# Mutating an antibody Fv against a DUF3861 family protein from Hyphomicrobiales

Target: MSKPVPDKAEVALEYPDKFYVGTFERSSRFEAHLEPSGLALTLERPGAEDVRKSIHLHLHYGLLAAILKEIATGVAALPGDDSLHRDQLREAVTALHDSLRTP

Starting Fv, with heavy (HC) and light (LC) chains each numbered sequentially: VH: QVQLVQSGGGVVQPRRSLRLSCAASGFTFSDYGMHWVRQAPGKGLEWVAVINADGSEKYYADSVKGRFTVSRDNSKNTLYLQMNSLRAEDTSVYYCARNLGKDIGGFIYFGGHETWGQGTLVTVSS VL: QPVLTQPPSASGSPGQRVTISCSGSSSNKRIYPVNWYQQLPGTAPKLLIYSNSKRPSGVPDRFSGSKSGTSASLAISGLQSEDEAVYYCAAIVSLSSIQYVFGGGTKLTVL

Nothing here was measured; every structure and outcome is a prediction.

## Tyrosine in place of HC Glu57 and HC Ile104

Under these mutations, predicted affinity went down, so the starting Fv remained the template. In CDR-H2, HC Glu57 had formed salt bridges with the target's Arg45 and Lys53 and a hydrogen bond with its Thr23. Tyrosine merely rested against Arg45, and losing the charge pairing plausibly hurt. In CDR-H3, HC Tyr104 only grazed target Tyr20, where isoleucine had packed.

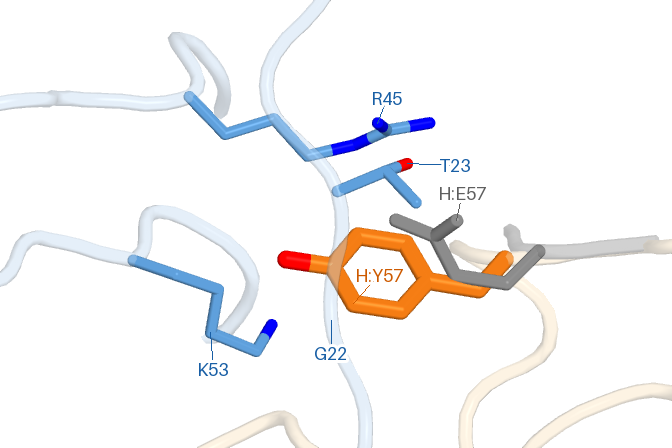
Tyrosine (orange) in place of HC Glu57 (gray), with target Thr23, Arg45 and Lys53 (blue). The close-ups each come from a single predicted structure, whose polar contacts are dashed; the text follows the consensus of the predictions, so the two can differ.

## Glycine in place of LC Ser51, leucine in place of LC Ser96

When this pair was introduced, we saw steady predicted binding, and the template stayed. Glycine gave up the CDR-L2 serine's packing and hydrogen bond with target Asp17, suggesting these were dispensable. LC Leu96 kept the bond to target Lys8, which used the binder's backbone.

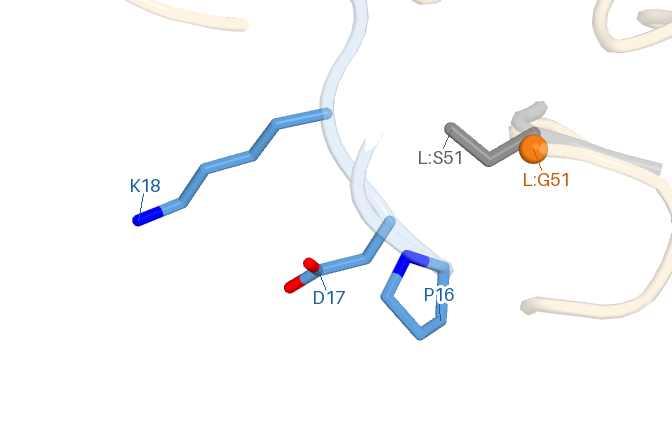
Glycine in place of LC Ser51, near target Pro16 and Asp17.

## Lysine in place of LC Ser51, asparagine in place of LC Ile98

This candidate was predicted to bind less strongly and was dropped. It had no reliable pose, so its contacts could not explain why. Lysine may have crowded the target's Asp17 loop, or polar asparagine may have poorly replaced isoleucine's packing against target Glu10, Val21 and Thr23.

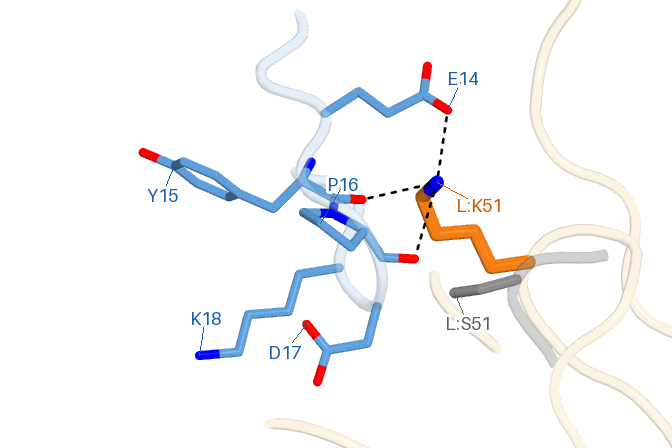
Lysine in place of LC Ser51, near target Glu14 through Lys18.

## Glutamine in place of HC Tyr59 and HC Tyr109, phenylalanine in place of LC Tyr32

Under these mutations, predicted affinity held steady, and none was kept. HC Gln59 lost tyrosine's hydrogen bond and most of its contact with target Thr23. HC Gln109 retained target Tyr20 but let go of Lys18. LC Phe32 still packed against target Phe19, apparently needing no hydroxyl to do so.

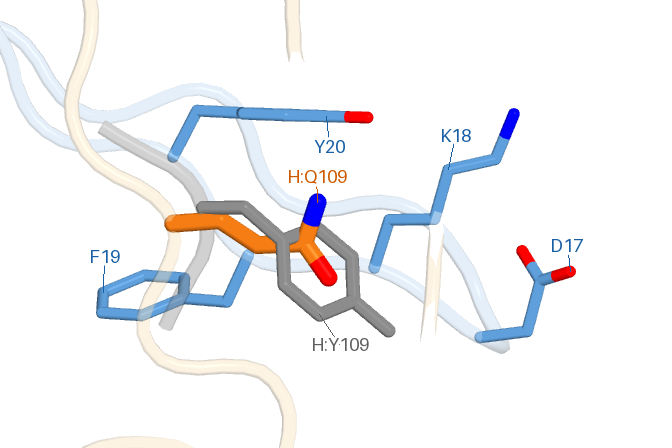
Glutamine in place of HC Tyr109, beside target Lys18 and Tyr20.

## Leucine in place of HC Phe107, tyrosine in place of LC Pro33, arginine in place of LC Ile98

With these introduced, we saw much looser predicted binding and no trustworthy pose. The template stayed. HC Phe107 had lain across target Val11, Val21, Gly22, Phe24, Lys53 and Ile55, and LC Pro33 against Glu14 and Phe19. Changing both while charging LC position 98 may have disrupted several nonpolar contacts at once.

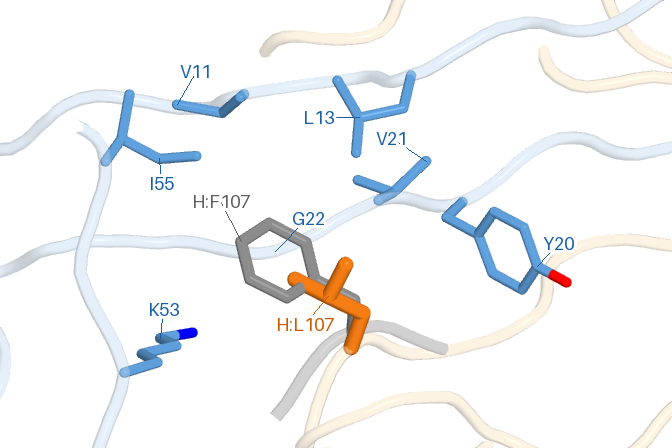
Leucine in place of HC Phe107, overlaid on the template's pose near target Val11, Val21 and Ile55.

## Glutamine in place of HC Asp54 and HC Tyr109

This variant was expected to bind more strongly, and it became the template. HC Asp54 had brushed target Asp50 and Val51; glutamine brushed only Asp50. Removing a negative charge near that carboxylate may have eased repulsion. HC Gln109 again kept target Tyr20 and lost Lys18, so no new contact explained the gain.

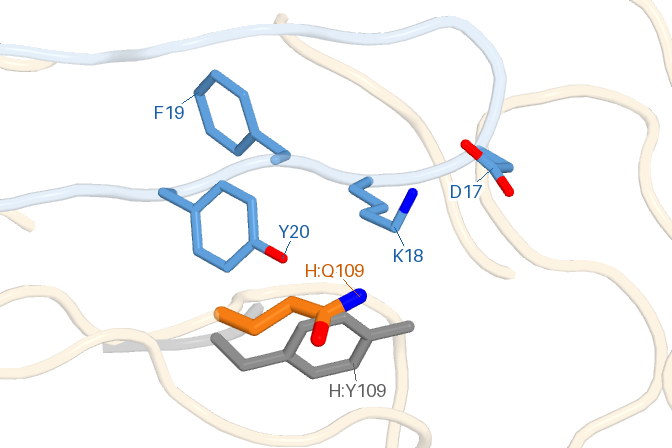
Glutamine in place of HC Tyr109, near target Lys18, Phe19 and Tyr20.

## Valine in place of LC Lys54, histidine in place of LC Ser96

Under this pair, modelled affinity held steady, leaving the template unchanged. Valine only skimmed target Asp17, where lysine had packed, and the LC Ser51 bond to that residue disappeared. LC His96 made a backbone hydrogen bond to target Lys8, which serine had only grazed in this template. Both sites seemed tolerant.

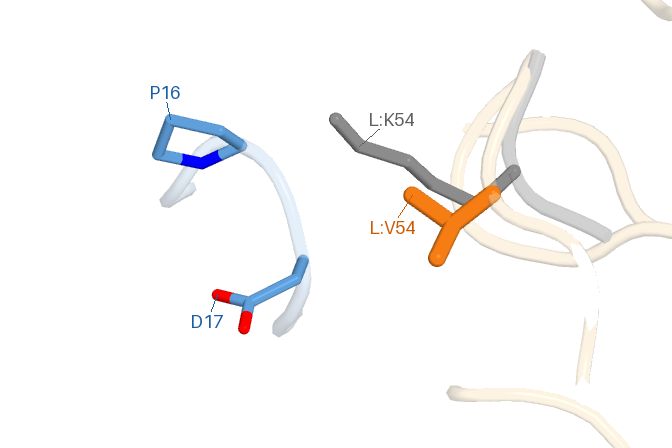
Valine in place of LC Lys54, near target Pro16 and Asp17.

## Leucine in place of HC Phe107, phenylalanine in place of LC Pro33

When these went in, we saw far looser predicted binding, and both were discarded. Leucine abandoned the aromatic ring's whole patch and packed only against target Tyr20, while neighbouring HC Gly106 lost its bond to Lys53. LC Phe33 traded target Glu14 for Asp17 and Lys18, keeping Phe19. The vacated patch was a likely cost, though neither mutation was tested alone.

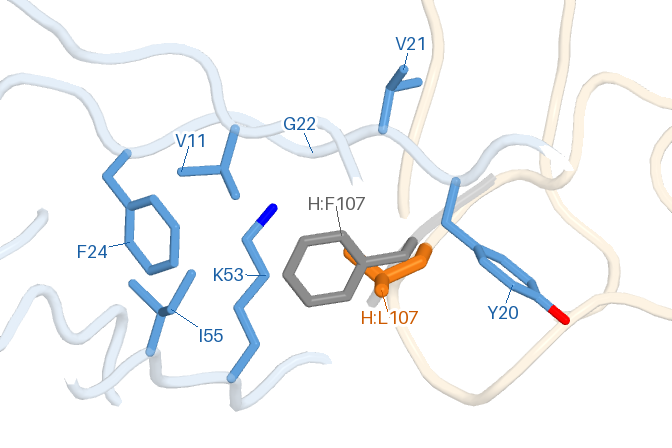
Leucine in place of HC Phe107, with target Val11, Tyr20, Val21 and Ile55.

## Arginine in place of HC Ser56, tyrosine in place of LC Pro33

This candidate was predicted to bind much less strongly and was set aside. Arginine extended serine's contact with target Val51 to Ala48 and formed a salt bridge with Asp50. LC Tyr33, however, left target Glu14 for Lys18, and the LC Ser51 bond moved from Asp17 to Pro16. A bulky ring at LC position 33 may have displaced the light chain enough to outweigh the new bridge.

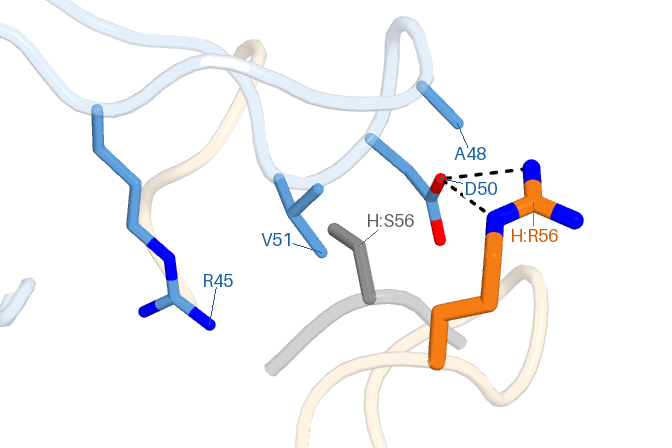
Arginine in place of HC Ser56, beside target Ala48, Asp50 and Val51.

## Tyrosine in place of HC Phe110, valine in place of LC Tyr32

Under these mutations, computed affinity went down, and the template stayed. HC Tyr110 preserved the backbone bond to target Phe19 and the packing against Val21. LC Val32 still met Phe19, but LC Pro33 lost Glu14. Valine may have covered less surface, or the added hydroxyl may have fitted poorly.

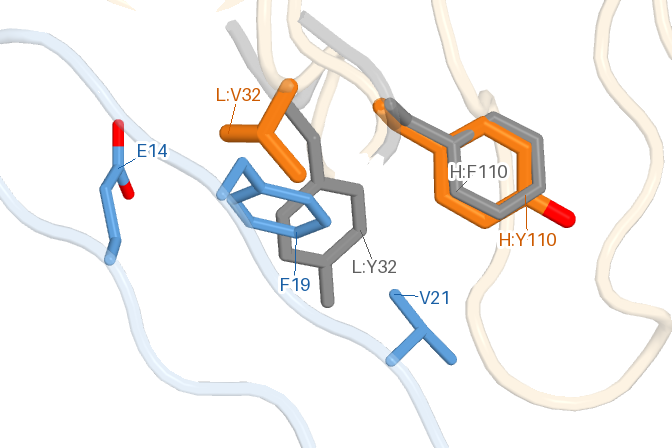
Tyrosine in place of HC Phe110 and valine in place of LC Tyr32, with target Glu14, Phe19 and Val21.

## Asparagine in place of HC Gly101, proline in place of HC Lys102, methionine in place of HC Phe110

With this CDR-H3 trio introduced, we saw tighter predicted binding, making it the template. Asparagine lightly touched target Asp17, Lys18 and Tyr20, where glycine had no steady contact. Proline's backbone hydrogen-bonded to Tyr20, which lysine had only grazed. Flexible methionine kept phenylalanine's contacts and added packing against Phe19, although LC Ile92 lost its own there. Any of these mutations could have contributed.

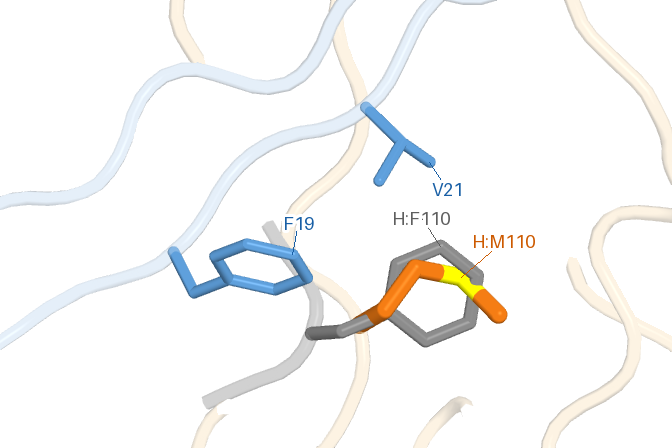
Methionine in place of HC Phe110, with target Phe19 and Val21.

## Proline in place of HC Leu100, valine in place of HC Ile108

This variant was predicted to bind more strongly and took over as the template. HC position 100 had no steady target contact before or after, and valine kept the backbone pairing with target Val21. The gains lay elsewhere: HC Asn101 packed against target Lys18, HC Ile104 against Tyr15, and LC Ile92 against Phe19, while LC Ser96 lost its Lys8 bond. The pair may have settled CDR-H3 into a better-fitting shape.

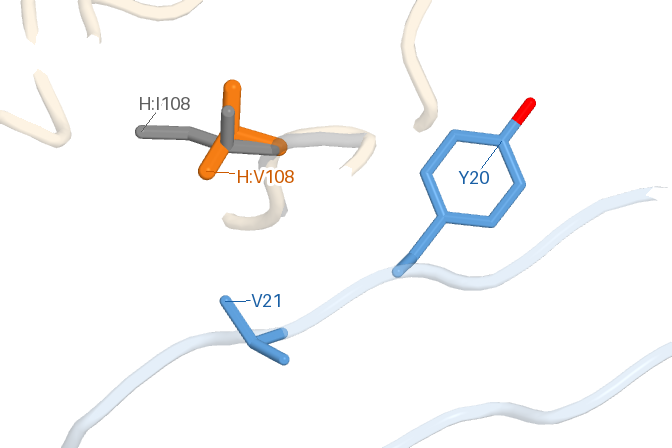
Valine in place of HC Ile108, beside target Tyr20 and Val21.

## Glycine in place of HC Asn101 and HC Ile104

Under these mutations, predicted affinity fell sharply, and neither was kept. Asparagine's packing against target Lys18 vanished, as did isoleucine's against Tyr15 and Tyr20. HC Phe107 also slipped off target Leu13 and Ile55. Glycines remove packing surface and add flexibility, and both effects could have mattered.

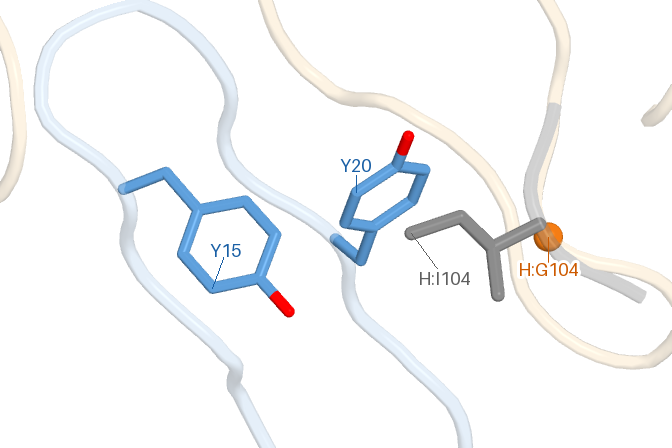
Glycine in place of HC Ile104, near target Tyr15 and Tyr20.

## Leucine in place of HC Asp103, tyrosine in place of LC Ser51

When these were introduced, we saw much looser modelled binding, so the template stayed. Leucine, like aspartate, hardly reached target Tyr20. Tyrosine spread along target Glu14 to Asp17, exchanging serine's Asp17 bond for bonds to Glu14 and the Tyr15 backbone. Meanwhile HC Ile104 lost Tyr15, so the ring's extra contacts may have come at the expense of the overall fit.

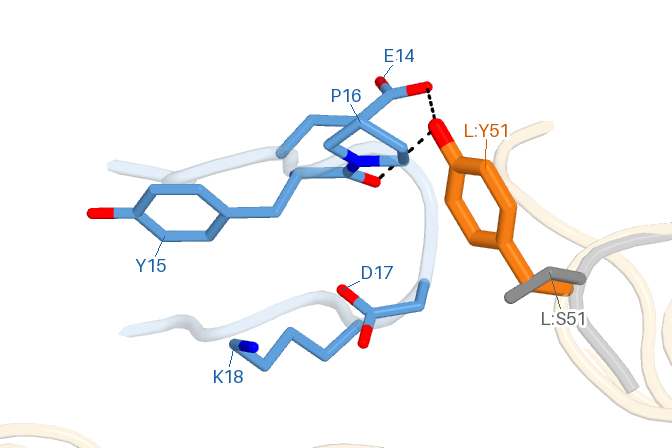
Tyrosine in place of LC Ser51, along target Glu14 through Asp17.

## Leucine in place of HC Val108, methionine in place of LC Pro33

This candidate was expected to bind less strongly and was dropped. Leucine added packing against target Val21, and methionine added Lys18 to proline's contacts. Yet HC Pro102 lost its bond to target Tyr20, HC Ile104 left Tyr15, and HC Tyr59 lost its bond to the Thr23 backbone. The larger side chains may have nudged the interface out of alignment.

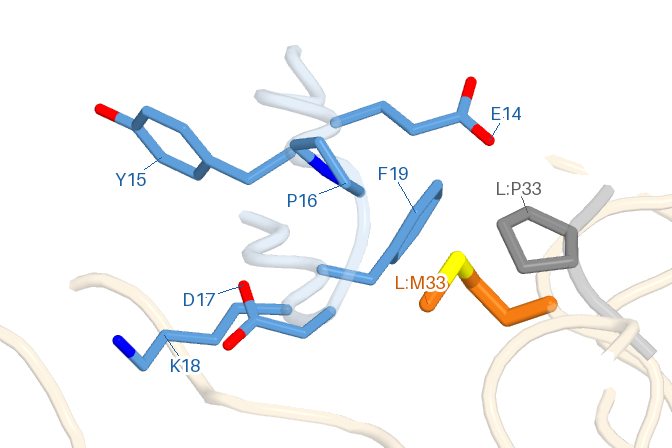
Methionine in place of LC Pro33, with target Glu14, Lys18 and Phe19.

## Lysine in place of HC Pro102, glycine in place of HC Ile104

Under this pair, predicted affinity went down, and the template stayed. Lysine kept the backbone bond to target Tyr20, so that bond did not require proline. Glycine lost both Tyr15 and Tyr20, making the missing isoleucine the more visible cost.

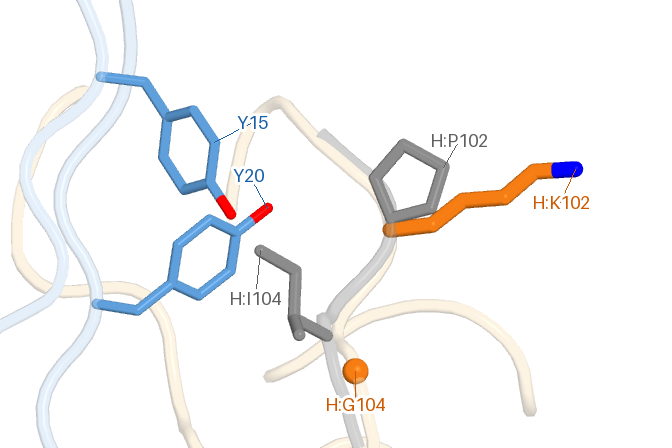
Lysine in place of HC Pro102 and glycine in place of HC Ile104, near target Tyr15 and Tyr20.

## Glycine in place of HC Ile104, phenylalanine in place of HC Met110

With these introduced, we saw far looser predicted binding, and both were discarded. Glycine again gave up the packing against the target's tyrosines. Phenylalanine retained methionine's backbone bond to target Phe19 and its Val21 contact. Every candidate with HC Gly104 had fared worse, which implicated it without clearing phenylalanine.

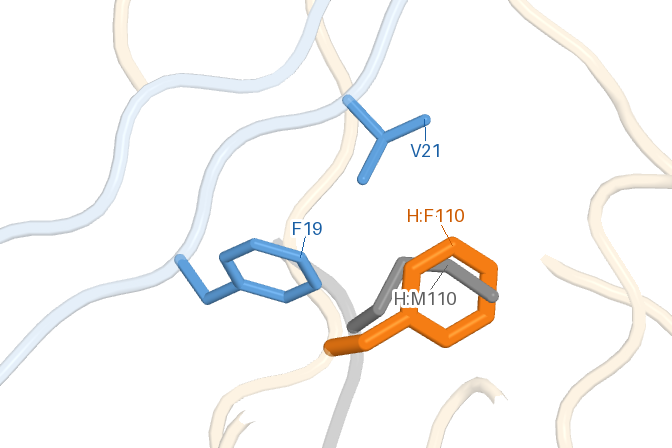
Phenylalanine in place of HC Met110, with target Phe19 and Val21.

## Serine in place of LC Arg30, valine in place of LC Pro33

This variant was predicted to bind less strongly and was not kept. Serine, short and neutral, lost arginine's salt bridge with target Glu14. Valine held Phe19 but also lost Glu14, suggesting that CDR-L1 benefited from gripping that glutamate.

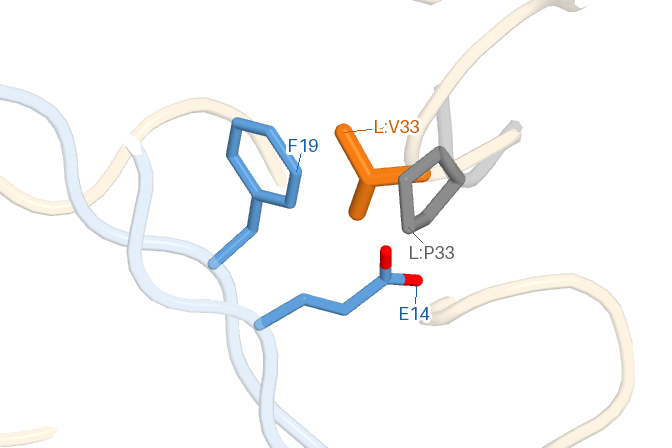
Valine in place of LC Pro33, with target Glu14 and Phe19.

## The best design and what the target wants

The best design carried HC Gln54, Pro100, Asn101, Pro102, Val108, Gln109 and Met110 with an unchanged LC. It had a confidently modelled interface and was predicted to bind far better than the start.

Final Fv: VH: QVQLVQSGGGVVQPRRSLRLSCAASGFTFSDYGMHWVRQAPGKGLEWVAVINAQGSEKYYADSVKGRFTVSRDNSKNTLYLQMNSLRAEDTSVYYCARNPNPDIGGFVQMGGHETWGQGTLVTVSS VL: QPVLTQPPSASGSPGQRVTISCSGSSSNKRIYPVNWYQQLPGTAPKLLIYSNSKRPSGVPDRFSGSKSGTSASLAISGLQSEDEAVYYCAAIVSLSSIQYVFGGGTKLTVL

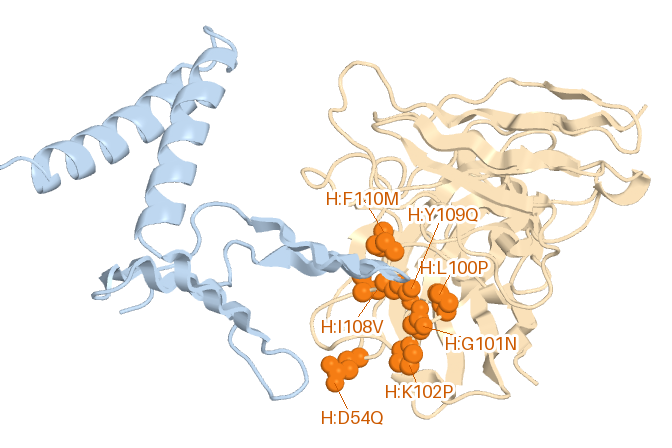
The final complex, with the target pale blue, the binder pale orange and mutated side chains as orange spheres.

The predictions favored a CDR-H3 that paired its backbone with target Phe19 and Val21 through HC Met110 and Val108. Around that pairing, they favored an aromatic ring at HC 107 over the nonpolar patch around target Val11, Val21 and Ile55, and isoleucine at HC 104 against Tyr15 and Tyr20. Prolines at HC 100 and 102 and asparagine at HC 101 accompanied the gains.

At the edges, they favored an acid at HC 57 facing target Arg45 and Lys53, a neutral residue at HC 54 beside Asp50, and arginine at LC 30 for Glu14. Near target Phe19, an aromatic LC 32 and compact LC Pro33 fared best. LC 51 did best small and LC 98 hydrophobic, while LC 54 and 96 tolerated change.

The mutations to avoid were glycine or tyrosine at HC 104, leucine at HC 107, bulk at LC 51 and any of the tested replacements for LC Pro33, even when they added contacts. Because mutations always came in groups, each of these preferences remains an inference.